# Sequence changes in a minibinder against a peptidase M20 dimerisation domain-containing protein

The starting design is a 92-residue minibinder that lays its first strand alongside a strand of the target, a peptidase M20 dimerisation domain-containing protein from Pseudomonadota.

Target: MLVRANVGVIWFQVHVRGRPVHVREAGEGANAIEAAYRLNGSLKELEAKWNARRGDFRYFEDLDHPINFNVGKIAGGDWASSVPAWCTLDVRAAIYPGVDPRDAAREIEECLELSSRKGPVFI

Starting design: DPSNNLIIIITIRLALKDKNGRSYWLQITKIINPDGSVITIFVLTISDDDDDDDDDSVTLVFVIVSSDDDDVDDDWDIFESLVDSIIDDEDD

Structure prediction before any mutation:
Amino acid sequence: MLVRANVGVIWFQVHVRGRPVHVREAGEGANAIEAAYRLNGSLKELEAKWNARRGDFRYFEDLDHPINFNVGKIAGGDWASSVPAWCTLDVRAAIYPGVDPRDAAREIEECLELSSRKGPVFI
Amino acid sequence: DPSNNLIIIITIRLALKDKNGRSYWLQITKIINPDGSVITIFVLTISDDDDDDDDDSVTLVFVIVSSDDDDVDDDWDIFESLVDSIIDDEDD
């Protein structure tokens, strides 16, 4: 008898919000779209870490890339002459069978929180 | 300081089952402020027996405010303790 394994799913959103800042007046406005790009880069690293665990899960050992974080929607900004004050990513993440969704959510939160605190880390 | 004026809001939705097999939704919203303070909001929605679209669902909201010194596990531990307290009340 062949047993097939199916992944679980988590849906999450990352929303970046800044203060409305005109490019001419602030000179320092944080770009919400660029921040979302950095956060998504960290999510891609987490996706790679989860795929590297495939050897720990029966029936997933031989798959090339069983876990996908799909950014299914992105929206942000108003127009090119304004520093964007918002950006939203909608993401669907697969999780291995038997993984507690709450533990997976904690990893996602930690990944994004560490990425958002990015400053000189340094050794 | 200027590039650190962004607020990050993370919303995660989980479909879960309790100990009795009853389905419920858990939404976690984590708001990370520029000063490093964090607000975590847990919204628990419990459906009745049929689990379809129903008008009988119950929603519970838990709001936890933490400093930048607190870690993620503390907020989850507080939430789970509050949920256990509510379940104990219902058991009379």

Binder residues 7, 9, 11 and 13 form backbone hydrogen bonds with target Arg17, His15, Gln13 and Trp11, while binder Leu6, Ile8, Ile10, Ile12 and Leu14 supply hydrophobic packing. The binder's second strand and its helix meet a charged target helix bearing Arg102, Arg106, Glu109 and Glu113. All structures and effects of sequence changes are computed, not measured. Each trial alters the parent sequence, the best design so far, and its changes are discarded unless stated otherwise.

Trial 1. The Ile8Val, Trp76Tyr variant ranks about level with the parent sequence in predicted binding. Valine keeps target Leu39 and trades Val16 for Ser116. Tyrosine covers less of the target helix but preserves the hydrogen bond to its Glu109, which may be why the smaller ring suffices.

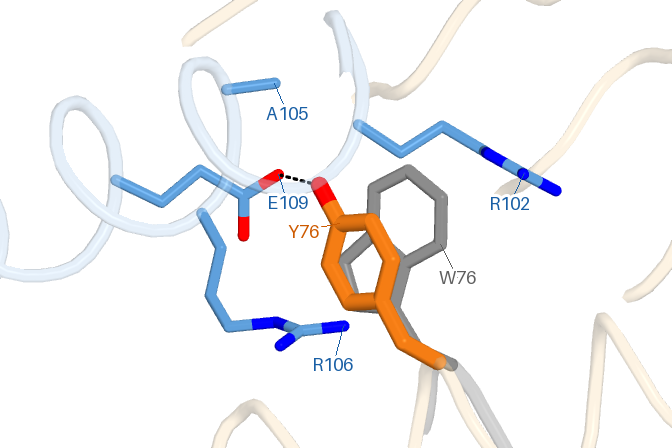
Trp76Tyr beside target Arg106 and Glu109, with the old side chain gray, the new one orange and target residues blue. Each close-up shows one of several predicted models, with close polar atoms joined by dashes; the text goes by what most predictions agree on, which may be fewer bonds.

Trial 2. With Ile8Val, Val72Ile and Trp76Tyr, the design is predicted to bind about as well as the parent sequence. Val72 touches target Arg106, Glu109 and Glu110, whereas isoleucine touches only Glu110, suggesting that the lost loop contacts matter little.

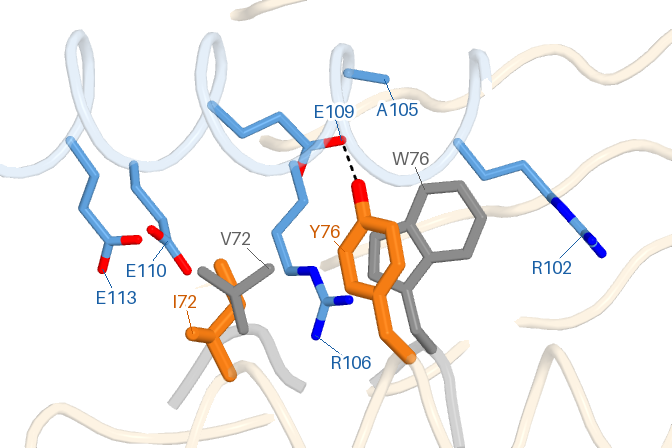
Trp76Tyr and Val72Ile with target Arg106, Glu109 and Glu110.

Trial 3. For Leu6Thr with Arg13Pro, the computed verdict is inconsequential. Threonine retains target Val16 but loses Ala30. Proline, lacking an amide hydrogen, rests against target Trp11 without the backbone hydrogen bond. New contacts elsewhere, including binder Leu26 with target Arg102, may compensate.

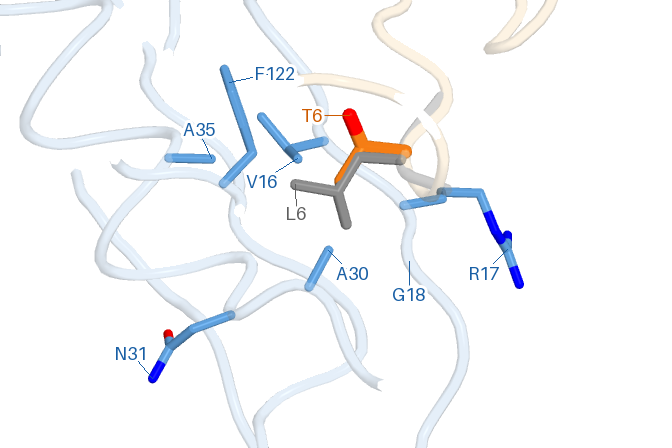
Leu6Thr with target Val16 and Ala30.

Trial 4. The Ile8Glu, Ile10Met variant ranks far below the parent sequence in predicted binding. Methionine still meets target Leu112, but glutamate exchanges packing against target Val16 and Leu39 for a hydrogen bond to Ser116. A charge in this nonpolar patch is the likely cost, although salt bridges to target Arg102 and Arg106 also disappear.

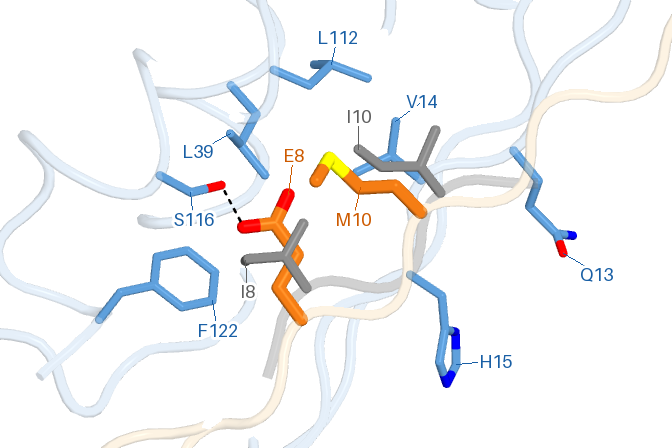
Ile8Glu and Ile10Met with target Leu39, Leu112 and Ser116.

Trial 5. Leu6Glu, Ile7Ser and Ile86Val give an expected weaker binder than the parent sequence. Glutamate only grazes target Val16 and Ala30, where leucine fits closely. Serine keeps the strand pairing and residue 86 has no stable target contact, so lost hydrophobic packing is a plausible cause.

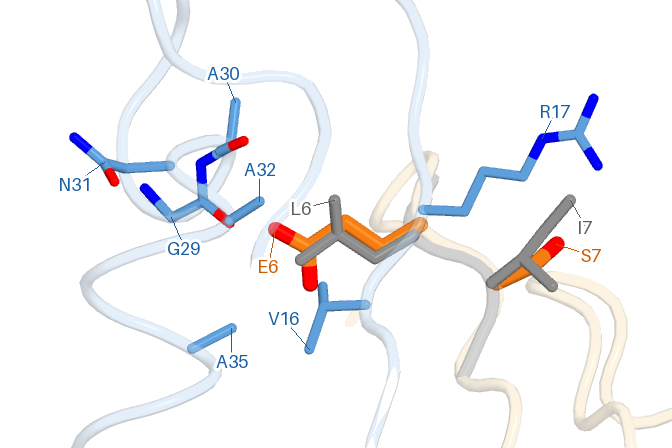
Leu6Glu and Ile7Ser with target Val16, Arg17 and Ala30.

Trial 6. Ile7Thr, Ile12Leu and Trp76Tyr are together predicted to be beneficial, and all are carried forward. Leu12 keeps target Phe12, Ala105 and Glu109 and adds Ile10 and Ile108, apparently filling the space between the target's strand and helix better. Thr7 and Tyr76 preserve existing hydrogen bonds, and binder Asp84 gains a salt bridge to target Arg102. No change is tested alone.

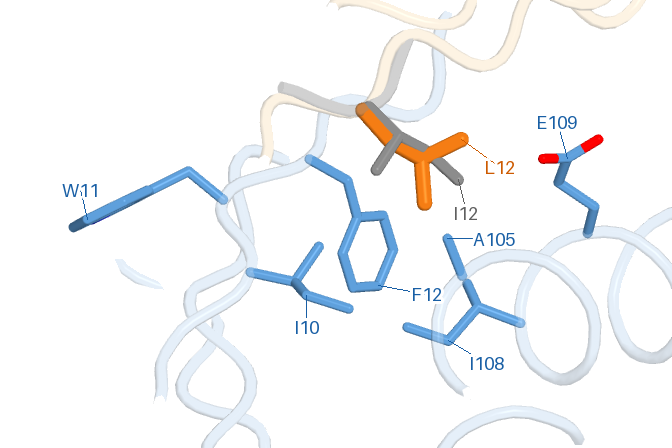
Ile12Leu with target Ile10, Phe12, Ala105 and Ile108.

Trial 7. The Ile8Trp, Val38Tyr, Asp73Tyr variant roughly ties with the parent sequence in modelled binding. Tryptophan adds target Val14, Ala35 and Ser116 to its position's contacts, while both new tyrosines remain peripheral. Binder Leu12 and Tyr76 lose interactions with target Glu109, perhaps offsetting the gain.

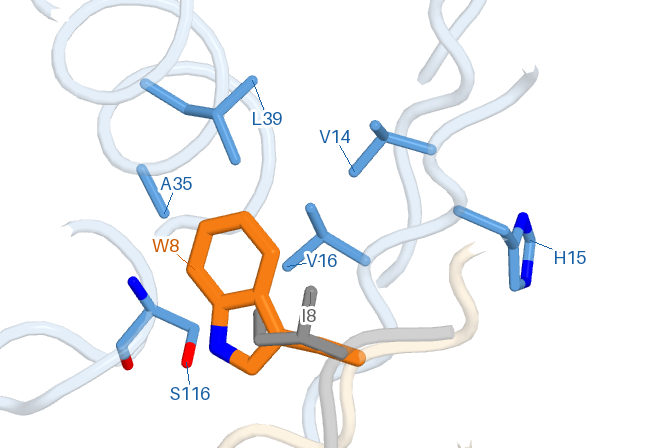
Ile8Trp with target Val14, Val16, Ala35 and Leu39.

Trial 8. Thr11Val, Leu12Pro and Lys30Arg yield a binder predicted to be about as good as the parent sequence. Valine maintains the strand pairing, proline loses target Ile10, Phe12 and Ile108, and arginine keeps the salt bridge to target Glu113 but not Glu109. The contacts do not explain why these losses are tolerated.

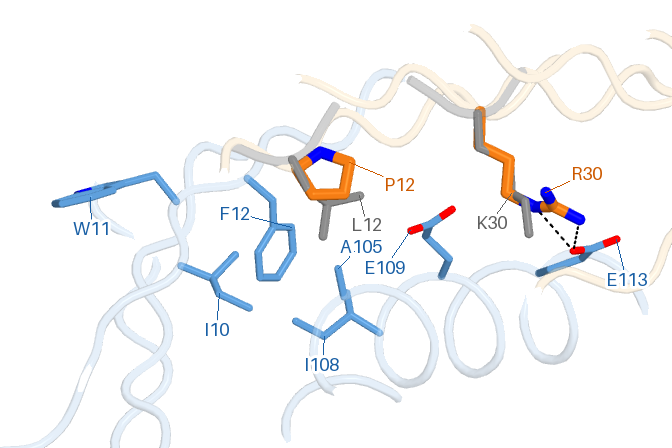
Leu12Pro and Lys30Arg with target Phe12, Ala105, Glu109 and Glu113.

Trial 9. For Leu6Phe, Leu14Ala and Leu16Asn, the computed verdict is detrimental. Phenylalanine spreads further over the target loop around Ala30, but the other changes remove leucine packing against target Ile10, Pro101, Arg102 and Ala105. That loss probably outweighs any gain.

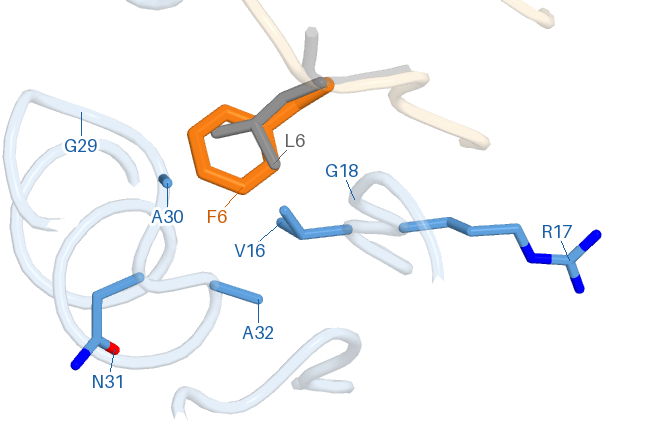
Leu6Phe with target Val16, Gly29, Ala30 and Asn31.

Trial 10. The Arg13His, Ala15Leu variant ranks alongside the parent sequence for predicted binding. Histidine keeps the backbone bond to target Trp11, and residue 15 only skims target Pro101 in either form, so neither side chain appears important.

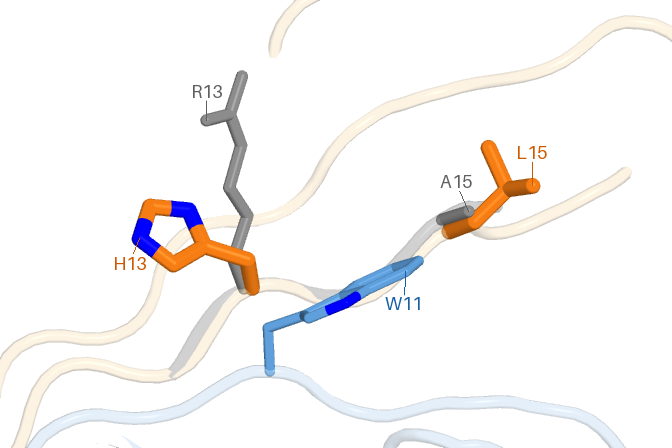
Arg13His and Ala15Leu with target Trp11.

Trial 11. Ile9Trp with Thr11Phe is expected to bind more weakly than the parent sequence. The rings lie against target His15 and Gln13 with backbone bonds intact, but binder Leu12 loses target Ile10 and binder Trp25 loses target Trp11. Bulky replacements for strand-favoring, beta-branched residues may disturb nearby packing.

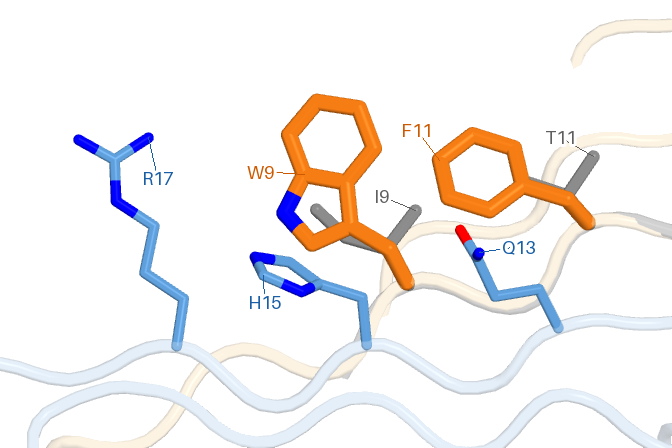
Ile9Trp and Thr11Phe with target Gln13 and His15.

Trial 12. Pro2Ile, Ile9Thr and Ser37Thr are computed to be beneficial and enter the parent sequence. Thr9 keeps its backbone bond to target His15 but no longer packs against it, and residues 2 and 37 make no lasting target contact. The gain may be indirect, as binder Asp68 and Asp73 form salt bridges with target Arg117 and Arg106.

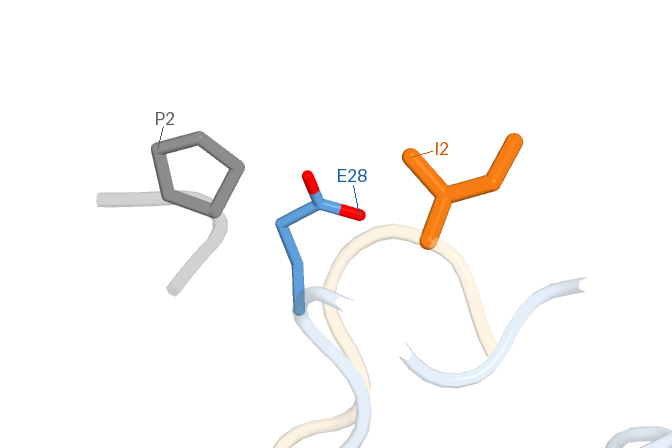
Pro2Ile with target Glu28, the old binder overlaid on the new pose.

Trial 13. The Asn5Glu, Thr7Glu, Lys30Asn variant ranks far lower than the parent sequence in predicted binding. Glu5 stays peripheral and Glu7 gains a salt bridge to target Arg17. Asn30 hydrogen-bonds to target Glu109 but forfeits lysine's salt bridges to Glu109 and Glu113. Losing that positive charge from an already acidic binder is a likely contributor.

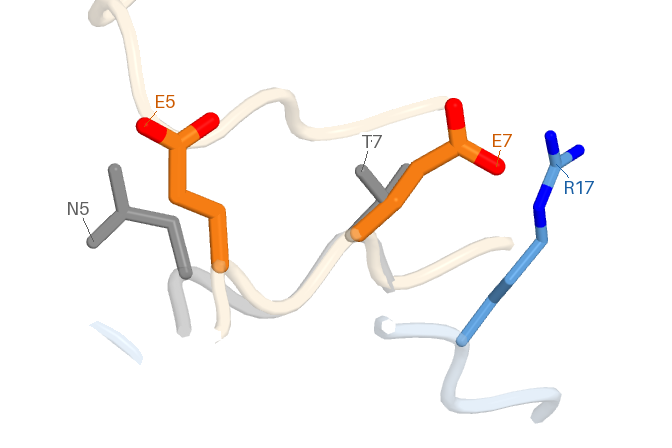
Thr7Glu and Asn5Glu with target Arg17.

Trial 14. Versus the parent sequence, the Thr7Tyr, Val38Asn variant is predicted to be the weaker binder. Tyrosine adds packing against target Arg17, and asparagine turns a glancing contact with target Glu113 into a hydrogen bond. These gains leave the decline unexplained.

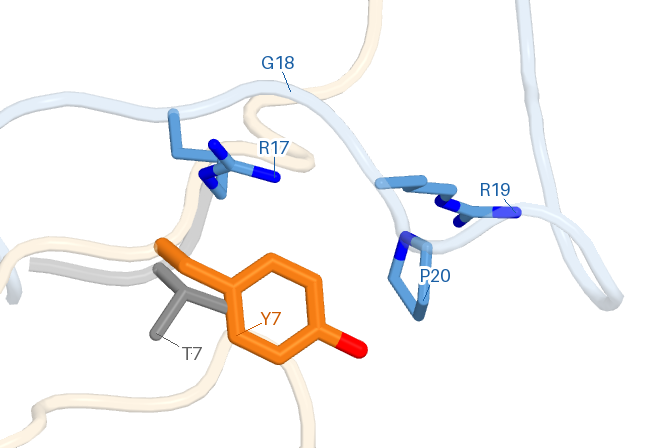
Thr7Tyr with target Arg17, Gly18 and Arg19.

Trial 15. Ser3Tyr, Ile28Tyr and Val38Glu are modelled as detrimental. Tyr3 newly reaches target Ala35 and Ser116, while Tyr28 hardly engages. Glu38 pairs with target Arg117 but sits near target Glu113. That repulsion, or packing lost by binder Leu16 and Trp25, may be responsible.

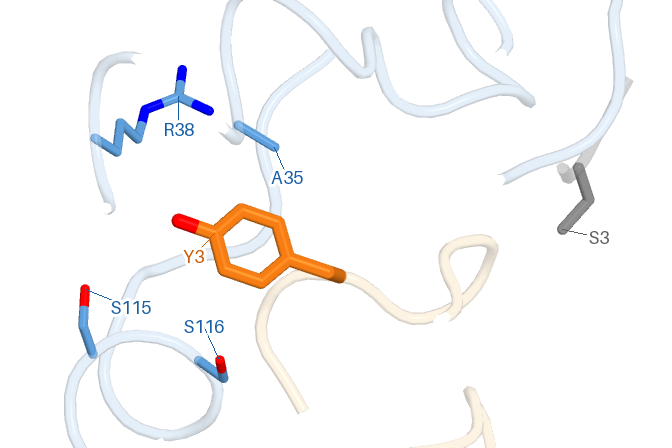
Ser3Tyr with target Ala35 and Ser116, the old binder overlaid on the new pose.

Trial 16. The Asp1Ser, Glu80Asn variant ranks above the parent sequence in predicted binding and is kept. Residue 1, previously unengaged, now lies against target Arg117 and Lys118, and binder residues 1 to 3 hydrogen-bond to the backbone of target Ser116. Asn80 removes a negative charge near target Asp103 and makes a backbone hydrogen bond with target Arg102. Either change could account for the gain.

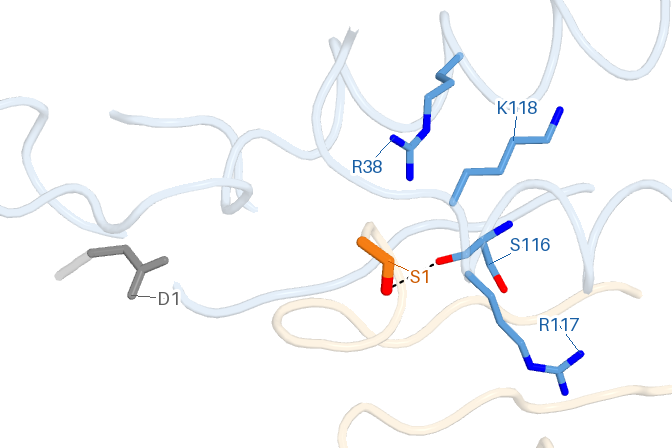
Asp1Ser with target Ser116, Arg117 and Lys118, the old binder overlaid on the new pose.

The trial 16 design is the best overall, with a confidently modelled interface and far better predicted binding than the start. It carries Asp1Ser, Pro2Ile, Ile7Thr, Ile9Thr, Ile12Leu, Ser37Thr, Trp76Tyr and Glu80Asn.

Final design: SISNNLTITITLRLALKDKNGRSYWLQITKIINPDGTVITIFVLTISDDDDDDDDDSVTLVFVIVSSDDDDVDDDYDIFNSLVDSIIDDEDD

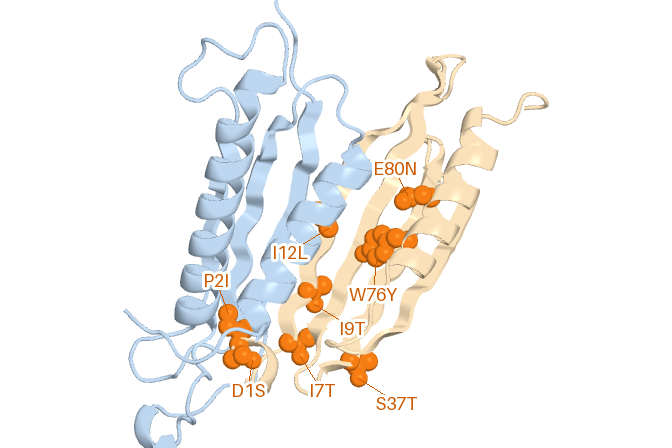
The final complex, with the target pale blue, the binder pale orange and side chains that differ from the start as orange spheres.

The predictions favor a binder that pairs with the target strand through the backbone at positions 7, 9, 11 and 13, with compact threonines suiting the first three. They favor hydrophobic side chains at binder positions 6, 8, 10, 12, 14 and 16, with latitude in size at 8 and 12. Against the target helix, they favor a positive residue at 30, an aromatic hydrogen-bond donor at 76 and, tentatively, a neutral residue at 80, along with a Ser-Ile-Ser N-terminus beside target Ser116. Judging from combined changes, the features to avoid are acids at binder positions 6, 8 or 38, loss of the charge at 30, shortened or polar side chains at 14 and 16, and large aromatics at 7, 9 and 11.